Interviewer: Which two sequences do we start from?

Designer: The target is deoxyribose-phosphate aldolase from *Corynebacterium poyangense*, possibly one domain of it. The binder is a nanobody. Both are numbered sequentially along the chain shown, not by an antibody scheme.

Target: MSQFPTAFTHPEACREDLKNVLDAHLSELISSPSPQLWVPPDLLPVTAQAQESGLVPGSFAGFPHGHHDTLVKAAEARLAVQHGAGAIAVVLPPDLRQDPNAALSELVMLREAVPQPVRLSLLLTGTGSGSQELLRMSARAGVDSVILQVEHAQPPTLELKVLQETALGLELFAPLSQALEVSSWPNVQRCWWQSD
Starting nanobody: QVQLVEYGGGSVQAGGYLRLSCVASGSSRIILVMGWYRQAPGKERELVASITIRGTTNYADSVKGRFTISRDNAKNTVYLQMNSLKPEDTAVYYCAAILFSPSPEPYWGQGTQVTVSS

In silico complex, binder last:
């Protein structure tokens, strides 16, 4: 286990893993902009005491594969916010990523379930998965950023022009061992580190 | 702010060796990753090697098996042992560091020249 993940995306991540990071690094975390780390919804209660010190975690809806009913994702997101999440990252299944109107419908429902000021991000888990129309529909739905989950040090294929034309930020979940390589990618605003 | 200072550059004949070091000072934040980039004249800067605070390493294909990166966390120092040097390794070598922060921007050293003569 890496001692310092800030994106708890590994399937085996557990309460002890999160407790170890909070016990060792809370002061560094809360001195950074929120969300300071991303945790699965069932681990949010572990952060309750840290939230009293100023931590604002992010959490997921439909992670990792997005094959959930839209209403299930909306309920997951709302419960995460009730447990103190200030940001939600939503995963779309492949069919929705290739159907921007259907994606818009789901993202609008998610935005309604977690209204601003909760941040809403679209989480993309593959290379080349962010078409121009998907990005435009995401911005139209009120999505604040796109998060790319990096599996290997492959540059994003996202349309940079669309990111510049919209308010969408570009952010990463990346393995810490890839940190120096991904730092050379254009337009990346933020990173959170995954266990290797 | 964090300052990175490189040591150990110089000139060597092909087949020789050098050891670079980089000392980080002035950081109040944990340094998660340290590593080395290089830039030859007229070429883009490329990652050579990196090492995480836990000791996980990553190497460019062009140096794998010849270069070894290591780290002393107590001294905030990273080392690059460069063996079997080739003229193609001639470049300015830059130390880089990623701190415990969401920002992807690394801190950079000023660089040290490595010249390998044939």
């Amino acid at each position: 286990m890496s001692q310092f993940p800030t994106a708890f995306t590994h399937p085996e991540a557990c309460r002890e893993d999160l407790k170890n990071v909070l016990d060792a690094h809370l002061s560094e975390l809360i001195s950074s902009p929120s969300p300071q780390l991303w945790v699965p919804p069932d681990l949010l209660p572990v952060t309750a005491q840290a939230q009293e010190s100023g931590l604002v975690p992010g959490s997921f809806a439909g992670f990792p594969h997005g094959h959930h009913d839209t209403l299930v994702k909306a309920a997951e997101a709302r419960l995460a916010v009730q447990h103190g999440a200030g940001a939600i990252a939503v995963v779309l299944p492949p069919d929705l990523r290739q159907d921007p109107n259907a994606a818009l419908s789901e993202l609008v429902m998610l935005r309604e379930a977690v209204p601003q000021p909760v941040r809403l991000s679209l989480l993309l888990t593959g290379t080349g998965s962010g078409s121009q129309e998907l990005l435009r529909m995401s911005a139209r739905a009120g999505v604040d950023s796109v998060i790319l989950q990096v599996e290997h040090a492959q540059p994003p294929t996202l349309e940079l022009k669309v990111l510049q034309e919209t308010a969408l930020g570009l952010e990463l979940f990346a393995p810490l061992s890839q940190a120096l390589e991904v730092s050379s990618w254009p337009n990346v605003q933020r990173c959170w580190w995954q266990s290797d | 702010q964090v300052q990175l200072v490189e040591y150990g550059g110089g000139s060597v004949q092909a087949g020789g060796y050098l050891r670079l070091s980089c000392v980080a000072s002035g950081s109040s934040r944990i340094i998660l990753v340290m590593g080395w980039y290089r830039q030859a004249p007229g070429k883009e800067r490329e990652l050579v090697a990196s090492i995480t605070i836990r000791g996980t390493t990553n190497y460019a294909d062009s140096v794998k098996g010849r270069f070894t990166i290591s780290r002393d966390n107590a001294k905030n120092t990273v080392y690059l042992q460069m063996n079997s040097l080739k003229p193609e390794d001639t470049a300015v070598y830059y130390c880089a560091a990623i701190l415990f922060s969401p920002s992807p921007e690394p801190y950079w050293g000023q660089g040290t020249q490595v010249t390998v003569s044939s």

Interviewer: Where does the nanobody sit, and how is that known?

Designer: It isn't known by experiment: the structures and every stated effect on binding come from computed predictions, not laboratory tests. In the model, the nanobody covers the target's first residues, the helix around H25 to S31, the stretch from L176 to S183, and the strand around R190 to W193. Binder CDR1 lies between F4 and L180, CDR2 reaches M1 to Q3 and S177, and CDR3 spans both helices and the strand. This starting design is the first baseline.

Interviewer: The first mutant combines V to I at position 33 with T to A at position 52. What do the old residues touch?

Designer: In CDR1, V33 rests against the target's L176 and L180. In CDR2, T52 touches L176 and S177. Predicted affinity decreases sharply, so the baseline stays. The model settles on no reliable placement for either new side chain. Perhaps the larger I33 crowds a tight spot, but the pair can't be separated.

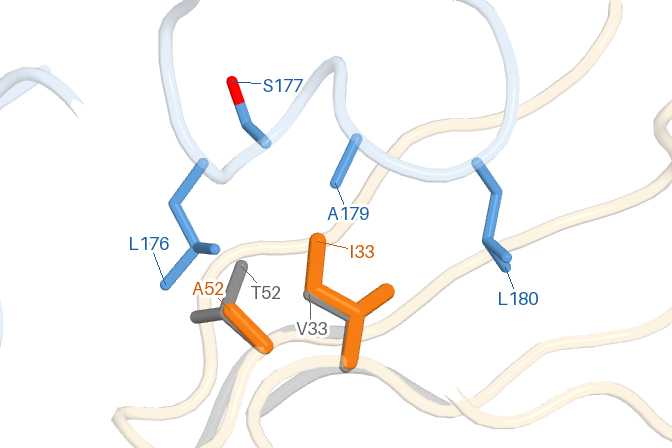
V33I and T52A laid onto the earlier design's pose, with old side chains gray, new ones orange and the target's L176, S177, A179 and L180 blue. In every panel, a dashed line is a polar contact in that particular model; the text counts only contacts that most of the models share.

Interviewer: Next, S to D at position 50 and P to V at position 102?

Designer: S50, in CDR2, sits against the target's L180; P102, in CDR3, against S32 and R190. With both mutations, predicted binding is sharply reduced, and the baseline is kept. Neither new contact can be read with confidence. One likely factor is D50, which puts a charge beside greasy L180.

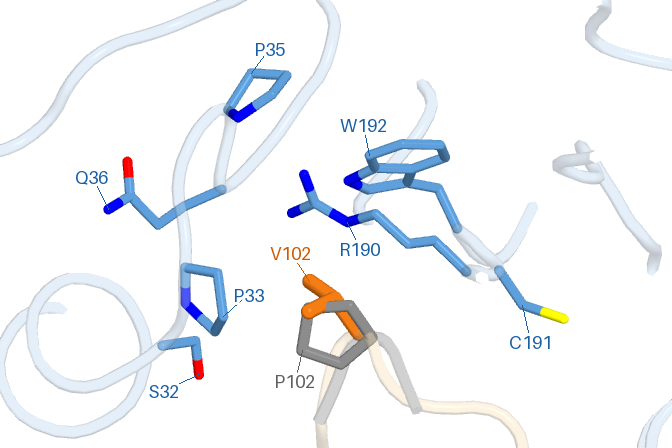
P102V in CDR3, near the target's S32, P33, R190 and W192.

Interviewer: And A to P at position 96 with S to V at position 101?

Designer: Both are in CDR3. A96 lies on the target's L180, while S101 has no steady contact. Predicted affinity decreases, and the baseline doesn't change. The new loop has no dependable pose. Proline stiffens a backbone, so P96 may disturb the loop, though V101 could share the blame.

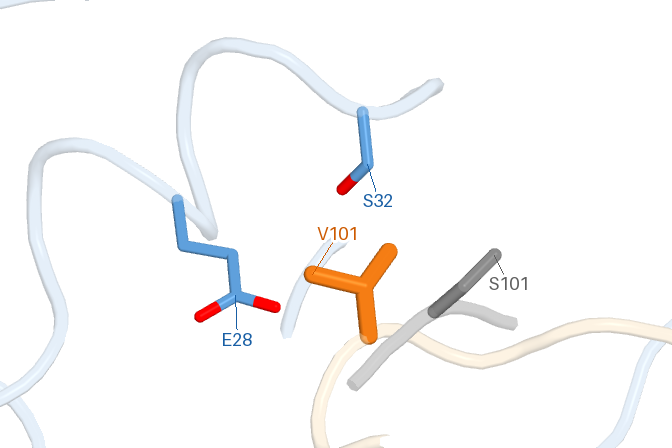
S101V in CDR3, with the target's E28 and S32.

Interviewer: What about R to A at position 29 and I to L at position 98?

Designer: R29, in CDR1, hydrogen-bonds to the target's S31. I98, in CDR3, nestles against A179 and L180. Predicted binding is reduced by this mutant, which is set aside. A29 has no steady contact, and L98 shifts to W193. S101's backbone gains a hydrogen bond to W193, but P104 loses V188 and Q189. The lost R29 bond and the displaced I98 are both plausible causes.

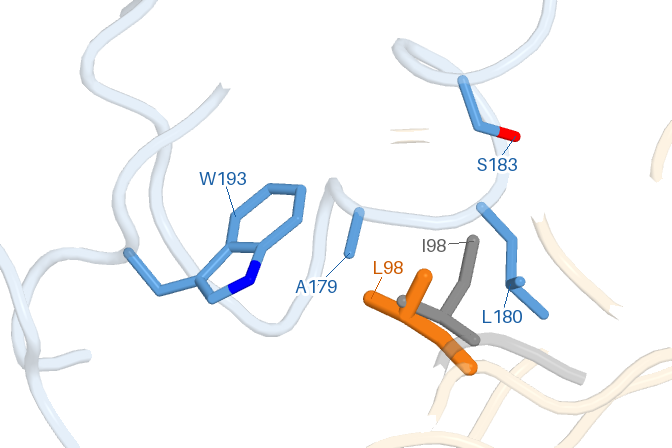
I98L in CDR3, with the target's A179, L180, S183 and W193.

Interviewer: Now S to N at position 28 and I to R at position 98?

Designer: S28, in CDR1, has no steady contact; I98 still covers the target's A179 and L180. Predicted affinity drops sharply, leaving the baseline in place. The model can't position either new residue reliably. A charged R98 against a greasy patch is the likelier problem, but this mutant alone doesn't prove it.

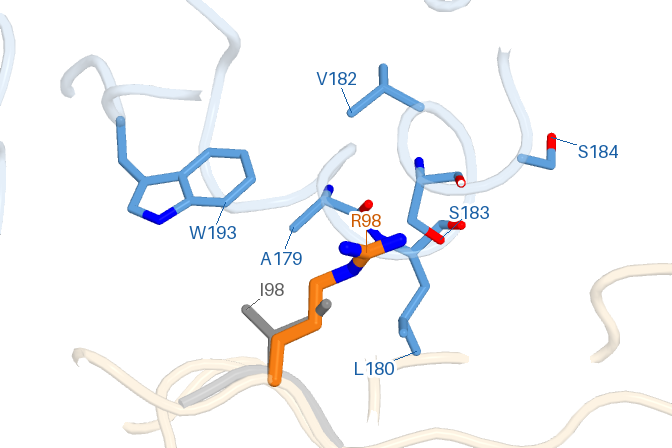
I98R laid onto the earlier design's pose, near the target's A179, L180, S183 and W193.

Interviewer: Then a single mutation, R to G at position 54?

Designer: R54, in CDR2, lies along the target's M1, S2 and Q3. Predicted binding is improved, so G54 is carried forward into a new baseline. G54 only grazes M1 and S2, and elsewhere S50 loses L180 while P104 loses V188 and Q189. The gain comes despite fewer contacts, which therefore don't explain it; the bulky, charged arginine may simply have been a poor fit.

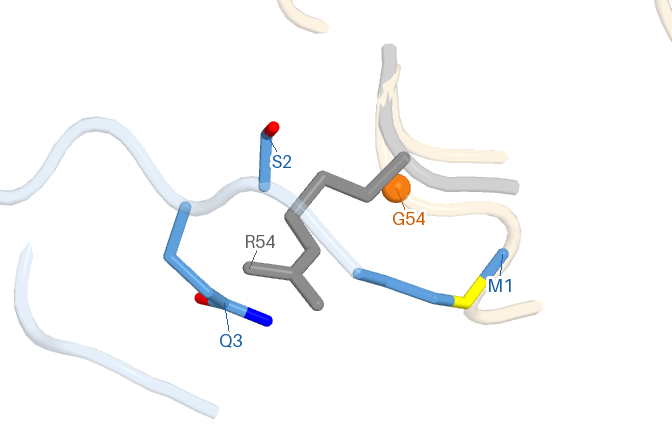
R54G in CDR2, beside the target's M1, S2 and Q3.

Interviewer: On that baseline, T to Y at position 52 and A to I at position 97?

Designer: T52 touches the target's L176 and S177, and A97, in CDR3, just brushes L180. The result is a sharp decrease in predicted affinity, and the G54 design remains the baseline. No trustworthy pose emerges for Y52 or I97. Both side chains are much larger than the ones they replace, so crowding is a reasonable guess.

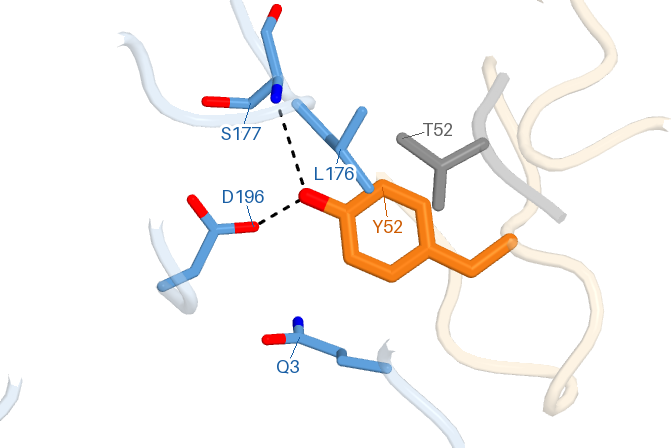
T52Y in CDR2, with the target's Q3, L176, S177 and D196.

Interviewer: S to T at position 28 and N to T at position 58?

Designer: S28 makes no steady contact, and N58, in CDR2, lightly meets the target's S177 and E181. Predicted affinity increases, and both threonines join G54 in the baseline. T28 now grazes E28 of the target, and T58 sits more firmly on S177. Threonine's extra methyl at 28 and its compact shape at 58 may help, but the credit can't be divided.

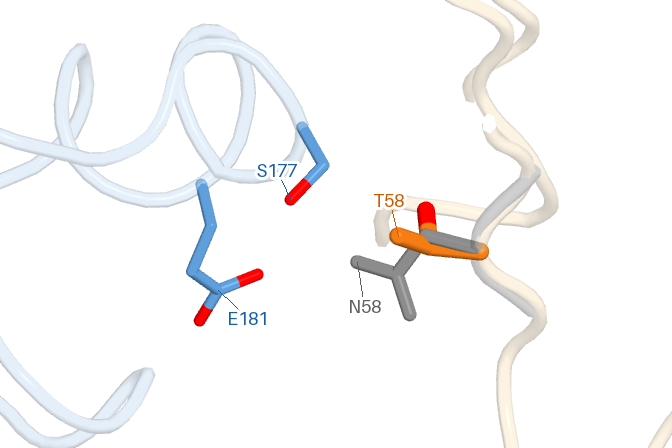
N58T in CDR2, facing the target's S177 and E181.

Interviewer: G to P at position 35?

Designer: G35, at the end of CDR1, barely reaches the target's L180. Predicted binding is sharply reduced, and the baseline stands. P35 itself gains contact with L180, yet its neighbours shift: I30 loses F4, and V33 loses both L176 and L180. I30's backbone bonds to E28, L32 meets W193 and I98 meets S183, without rescuing the design. Rigid proline probably upsets the shape of CDR1.

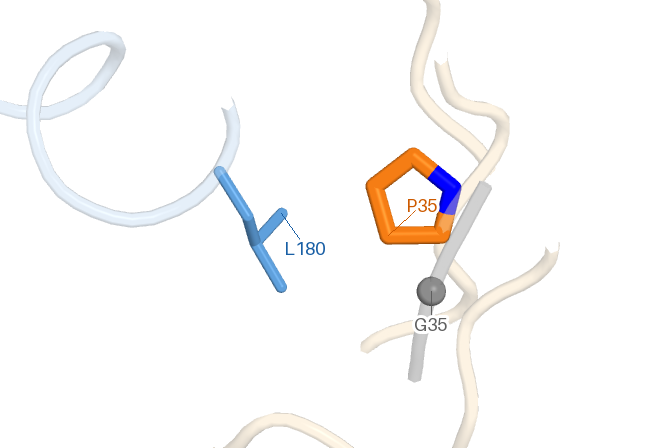
G35P at the end of CDR1, next to the target's L180.

Interviewer: L to Y at position 32 with F to W at position 100?

Designer: L32, in CDR1, touches the target's F4 and L176. F100, in CDR3, fits among T6, H25, E28 and L29. Predicted affinity decreases, so neither mutation is kept. Y32 holds the same contacts, and W100 adds F4, including a hydrogen bond to its backbone. Meanwhile P102 loses R190 and P104 loses C191, each finding a new neighbour. The larger rings may push CDR3 off its preferred position.

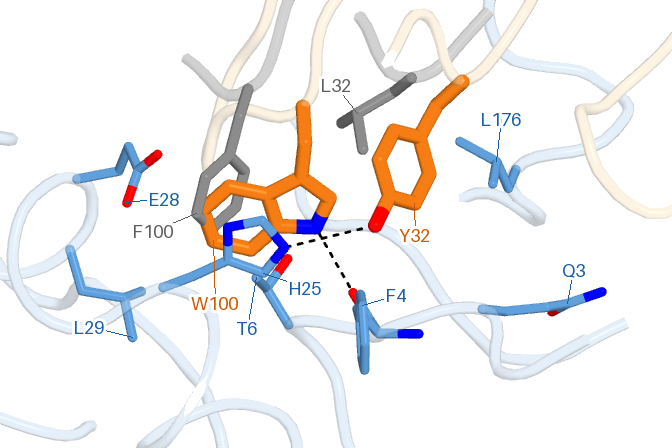
L32Y and F100W, around the target's F4, H25, E28, L29 and L176.

Interviewer: V to A at position 33 and T to V at position 56?

Designer: V33 lies against the target's L176 and L180; T56, in CDR2, against S177. Predicted binding is essentially unchanged, and the baseline isn't replaced. A33 merely skims A179, V56 keeps S177, and S50 regains L180. That regained contact may offset the smaller side chain at 33.

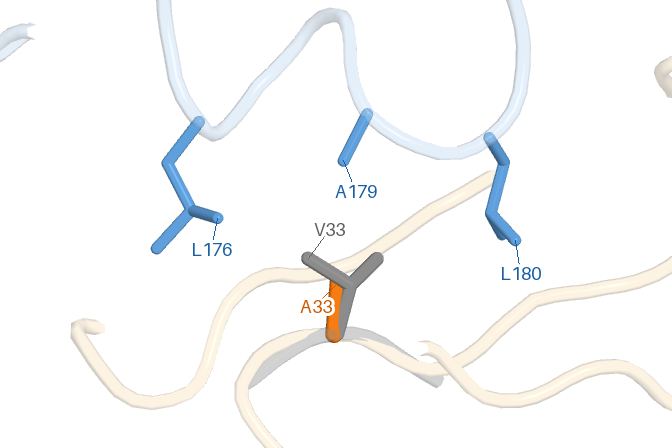
V33A in CDR1, near the target's L176, A179 and L180.

Interviewer: I to Y at position 30 and P to N at position 106?

Designer: I30, in CDR1, touches the target's F4, H25 and E28, and P106, in CDR3, meets S183. This mutant has reduced predicted binding and is dropped. Y30 keeps only H25. N106 gains a hydrogen bond to S183, and P104 reaches S183 and R190. Bulky Y30 may fit poorly beside F4, though N106 is also a suspect.

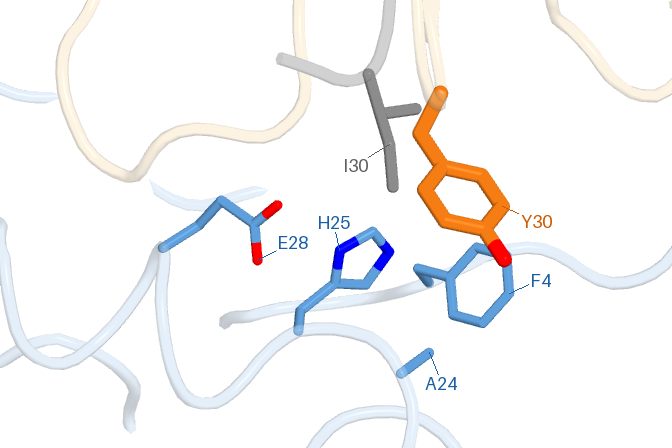
I30Y in CDR1, with the target's F4, A24, H25 and E28.

Interviewer: L to P at position 32, alone?

Designer: L32 bridges the target's F4 and L176. Predicted affinity decreases, and the baseline keeps its leucine. P32 holds L176 but loses F4. V33 gains A179, S50 gains L180 and P102 gains W192, while P104 loses C191. Proline is shorter and stiffer, which plausibly costs the F4 contact.

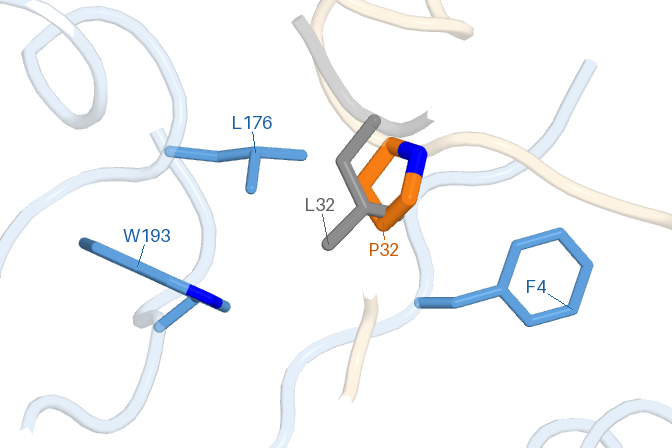
L32P in CDR1, with the target's F4, L176 and W193.

Interviewer: I to R at position 98, this time by itself?

Designer: In this baseline I98 rests on the target's L180. Predicted binding is again sharply reduced, and I98 remains. R98 has no reliable pose. Here the arginine alone is enough to do the damage, consistent with a charge being unwelcome on this greasy surface.

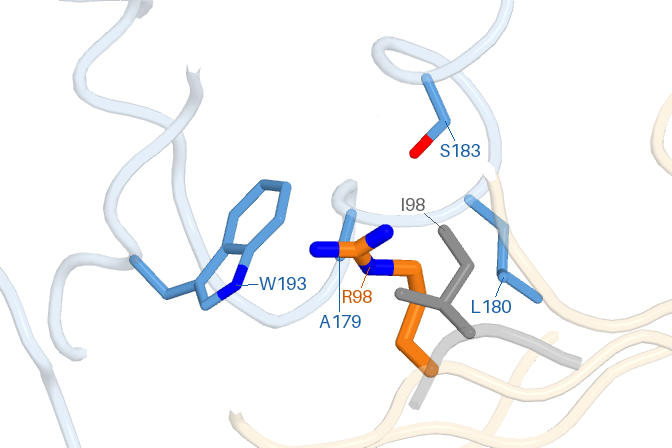
I98R in CDR3, beside the target's A179, L180, S183 and W193.

Interviewer: V to H at position 33?

Designer: V33 again covers the target's L176 and L180. Predicted affinity decreases sharply, and the baseline holds. Yet H33 looks busy: it hydrogen-bonds to the backbone of L176, A179 and L180 and touches S177 and Q178. L32 also gains W193, but I30 loses H25 and L47 loses L180 and E181. The contact list doesn't account for so large a drop; a bulkier, polar ring may be costly here.

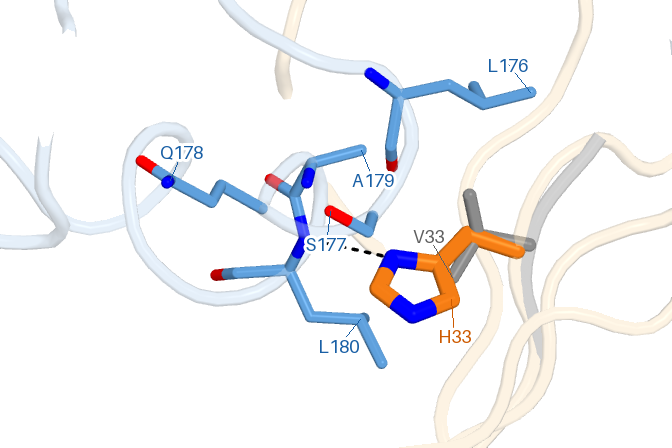
V33H in CDR1, among the target's L176, S177, Q178, A179 and L180.

Interviewer: I to Q at position 30 and G to W at position 35?

Designer: I30 touches the target's F4, H25 and E28, and G35 just reaches L180. Predicted binding is sharply reduced, so the baseline is untouched. Neither new residue is placed with confidence. W35 is the more drastic change, replacing no side chain with the largest one, but the mutant doesn't isolate it.

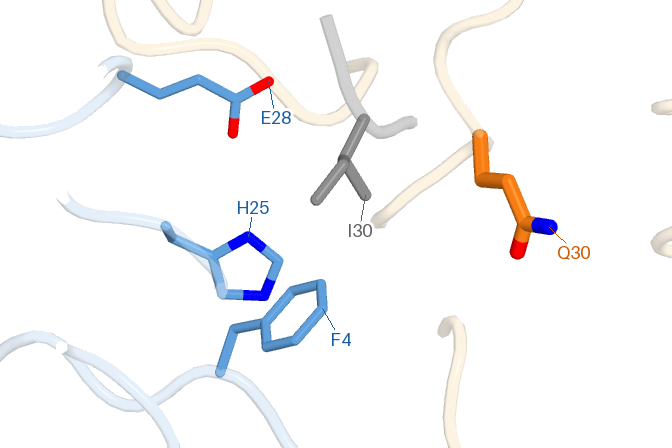
I30Q laid onto the earlier design's pose, near the target's F4, H25 and E28.

Interviewer: I to S at position 30 with F to Q at position 100?

Designer: I30 has those same three contacts, and F100 lies against the target's T6, H25, E28 and L29. Predicted affinity increases, and both mutations enter the baseline. S30 stays on F4 and hydrogen-bonds to E28 through both its backbone and its side chain. Q100 touches F4 and E28, and R29 gains a bond to S32. Small and polar groups seem to suit the area around charged E28, though the two mutations aren't separated.

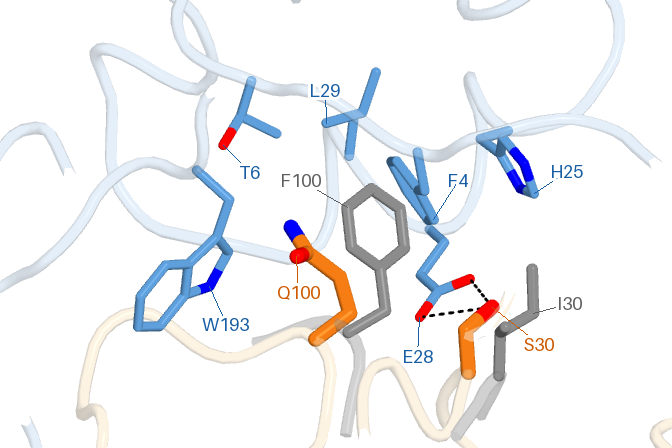
I30S and F100Q, facing the target's F4, T6, H25, E28 and L29.

Interviewer: So which design is the overall best?

Designer: That one, carrying T28, S30, G54, T58 and Q100. Its predicted affinity is far higher than the starting design's, and its interface is modelled with confidence.

Final nanobody: QVQLVEYGGGSVQAGGYLRLSCVASGSTRSILVMGWYRQAPGKERELVASITIGGTTTYADSVKGRFTISRDNAKNTVYLQMNSLKPEDTAVYYCAAILQSPSPEPYWGQGTQVTVSS

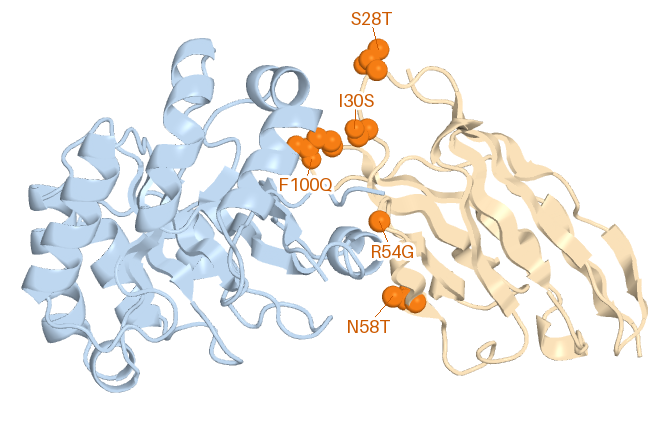
The whole final complex, target pale blue and nanobody pale orange, with T28, S30, G54, T58 and Q100 as orange spheres.

Interviewer: What does this target want from a binder?

Designer: The predictions favor a greasy centre with a polar edge. Around the target's L176, A179 and L180, they favor a compact, uncharged V33 and a greasy I98. At 33, histidine alone is strongly unfavorable, while alanine is tolerated alongside V56. At 98, arginine alone is strongly unfavorable; leucine also fares worse, but only alongside the loss of R29.

L32 is best left as leucine, bridging F4 and L176: proline alone weakens the prediction, and tyrosine does so in a pair. G35 should stay glycine, since proline alone is very costly. T52 also looks worth keeping, though both its replacements were tested in pairs.

Near the target's E28, S31 and S32, the predictions favor polar groups: R29, S30 and Q100. That isn't a licence for any polar residue, since Q30 appears in a poor mutant with W35. By M1 to Q3, a small G54 is preferred over arginine, and by S177, T58 is part of a favorable pair.

Above all, avoid charge on the L180 patch, rigid proline within CDR1, and judging a mutant by its number of contacts: G54 improves the prediction with fewer, and H33 harms it with more.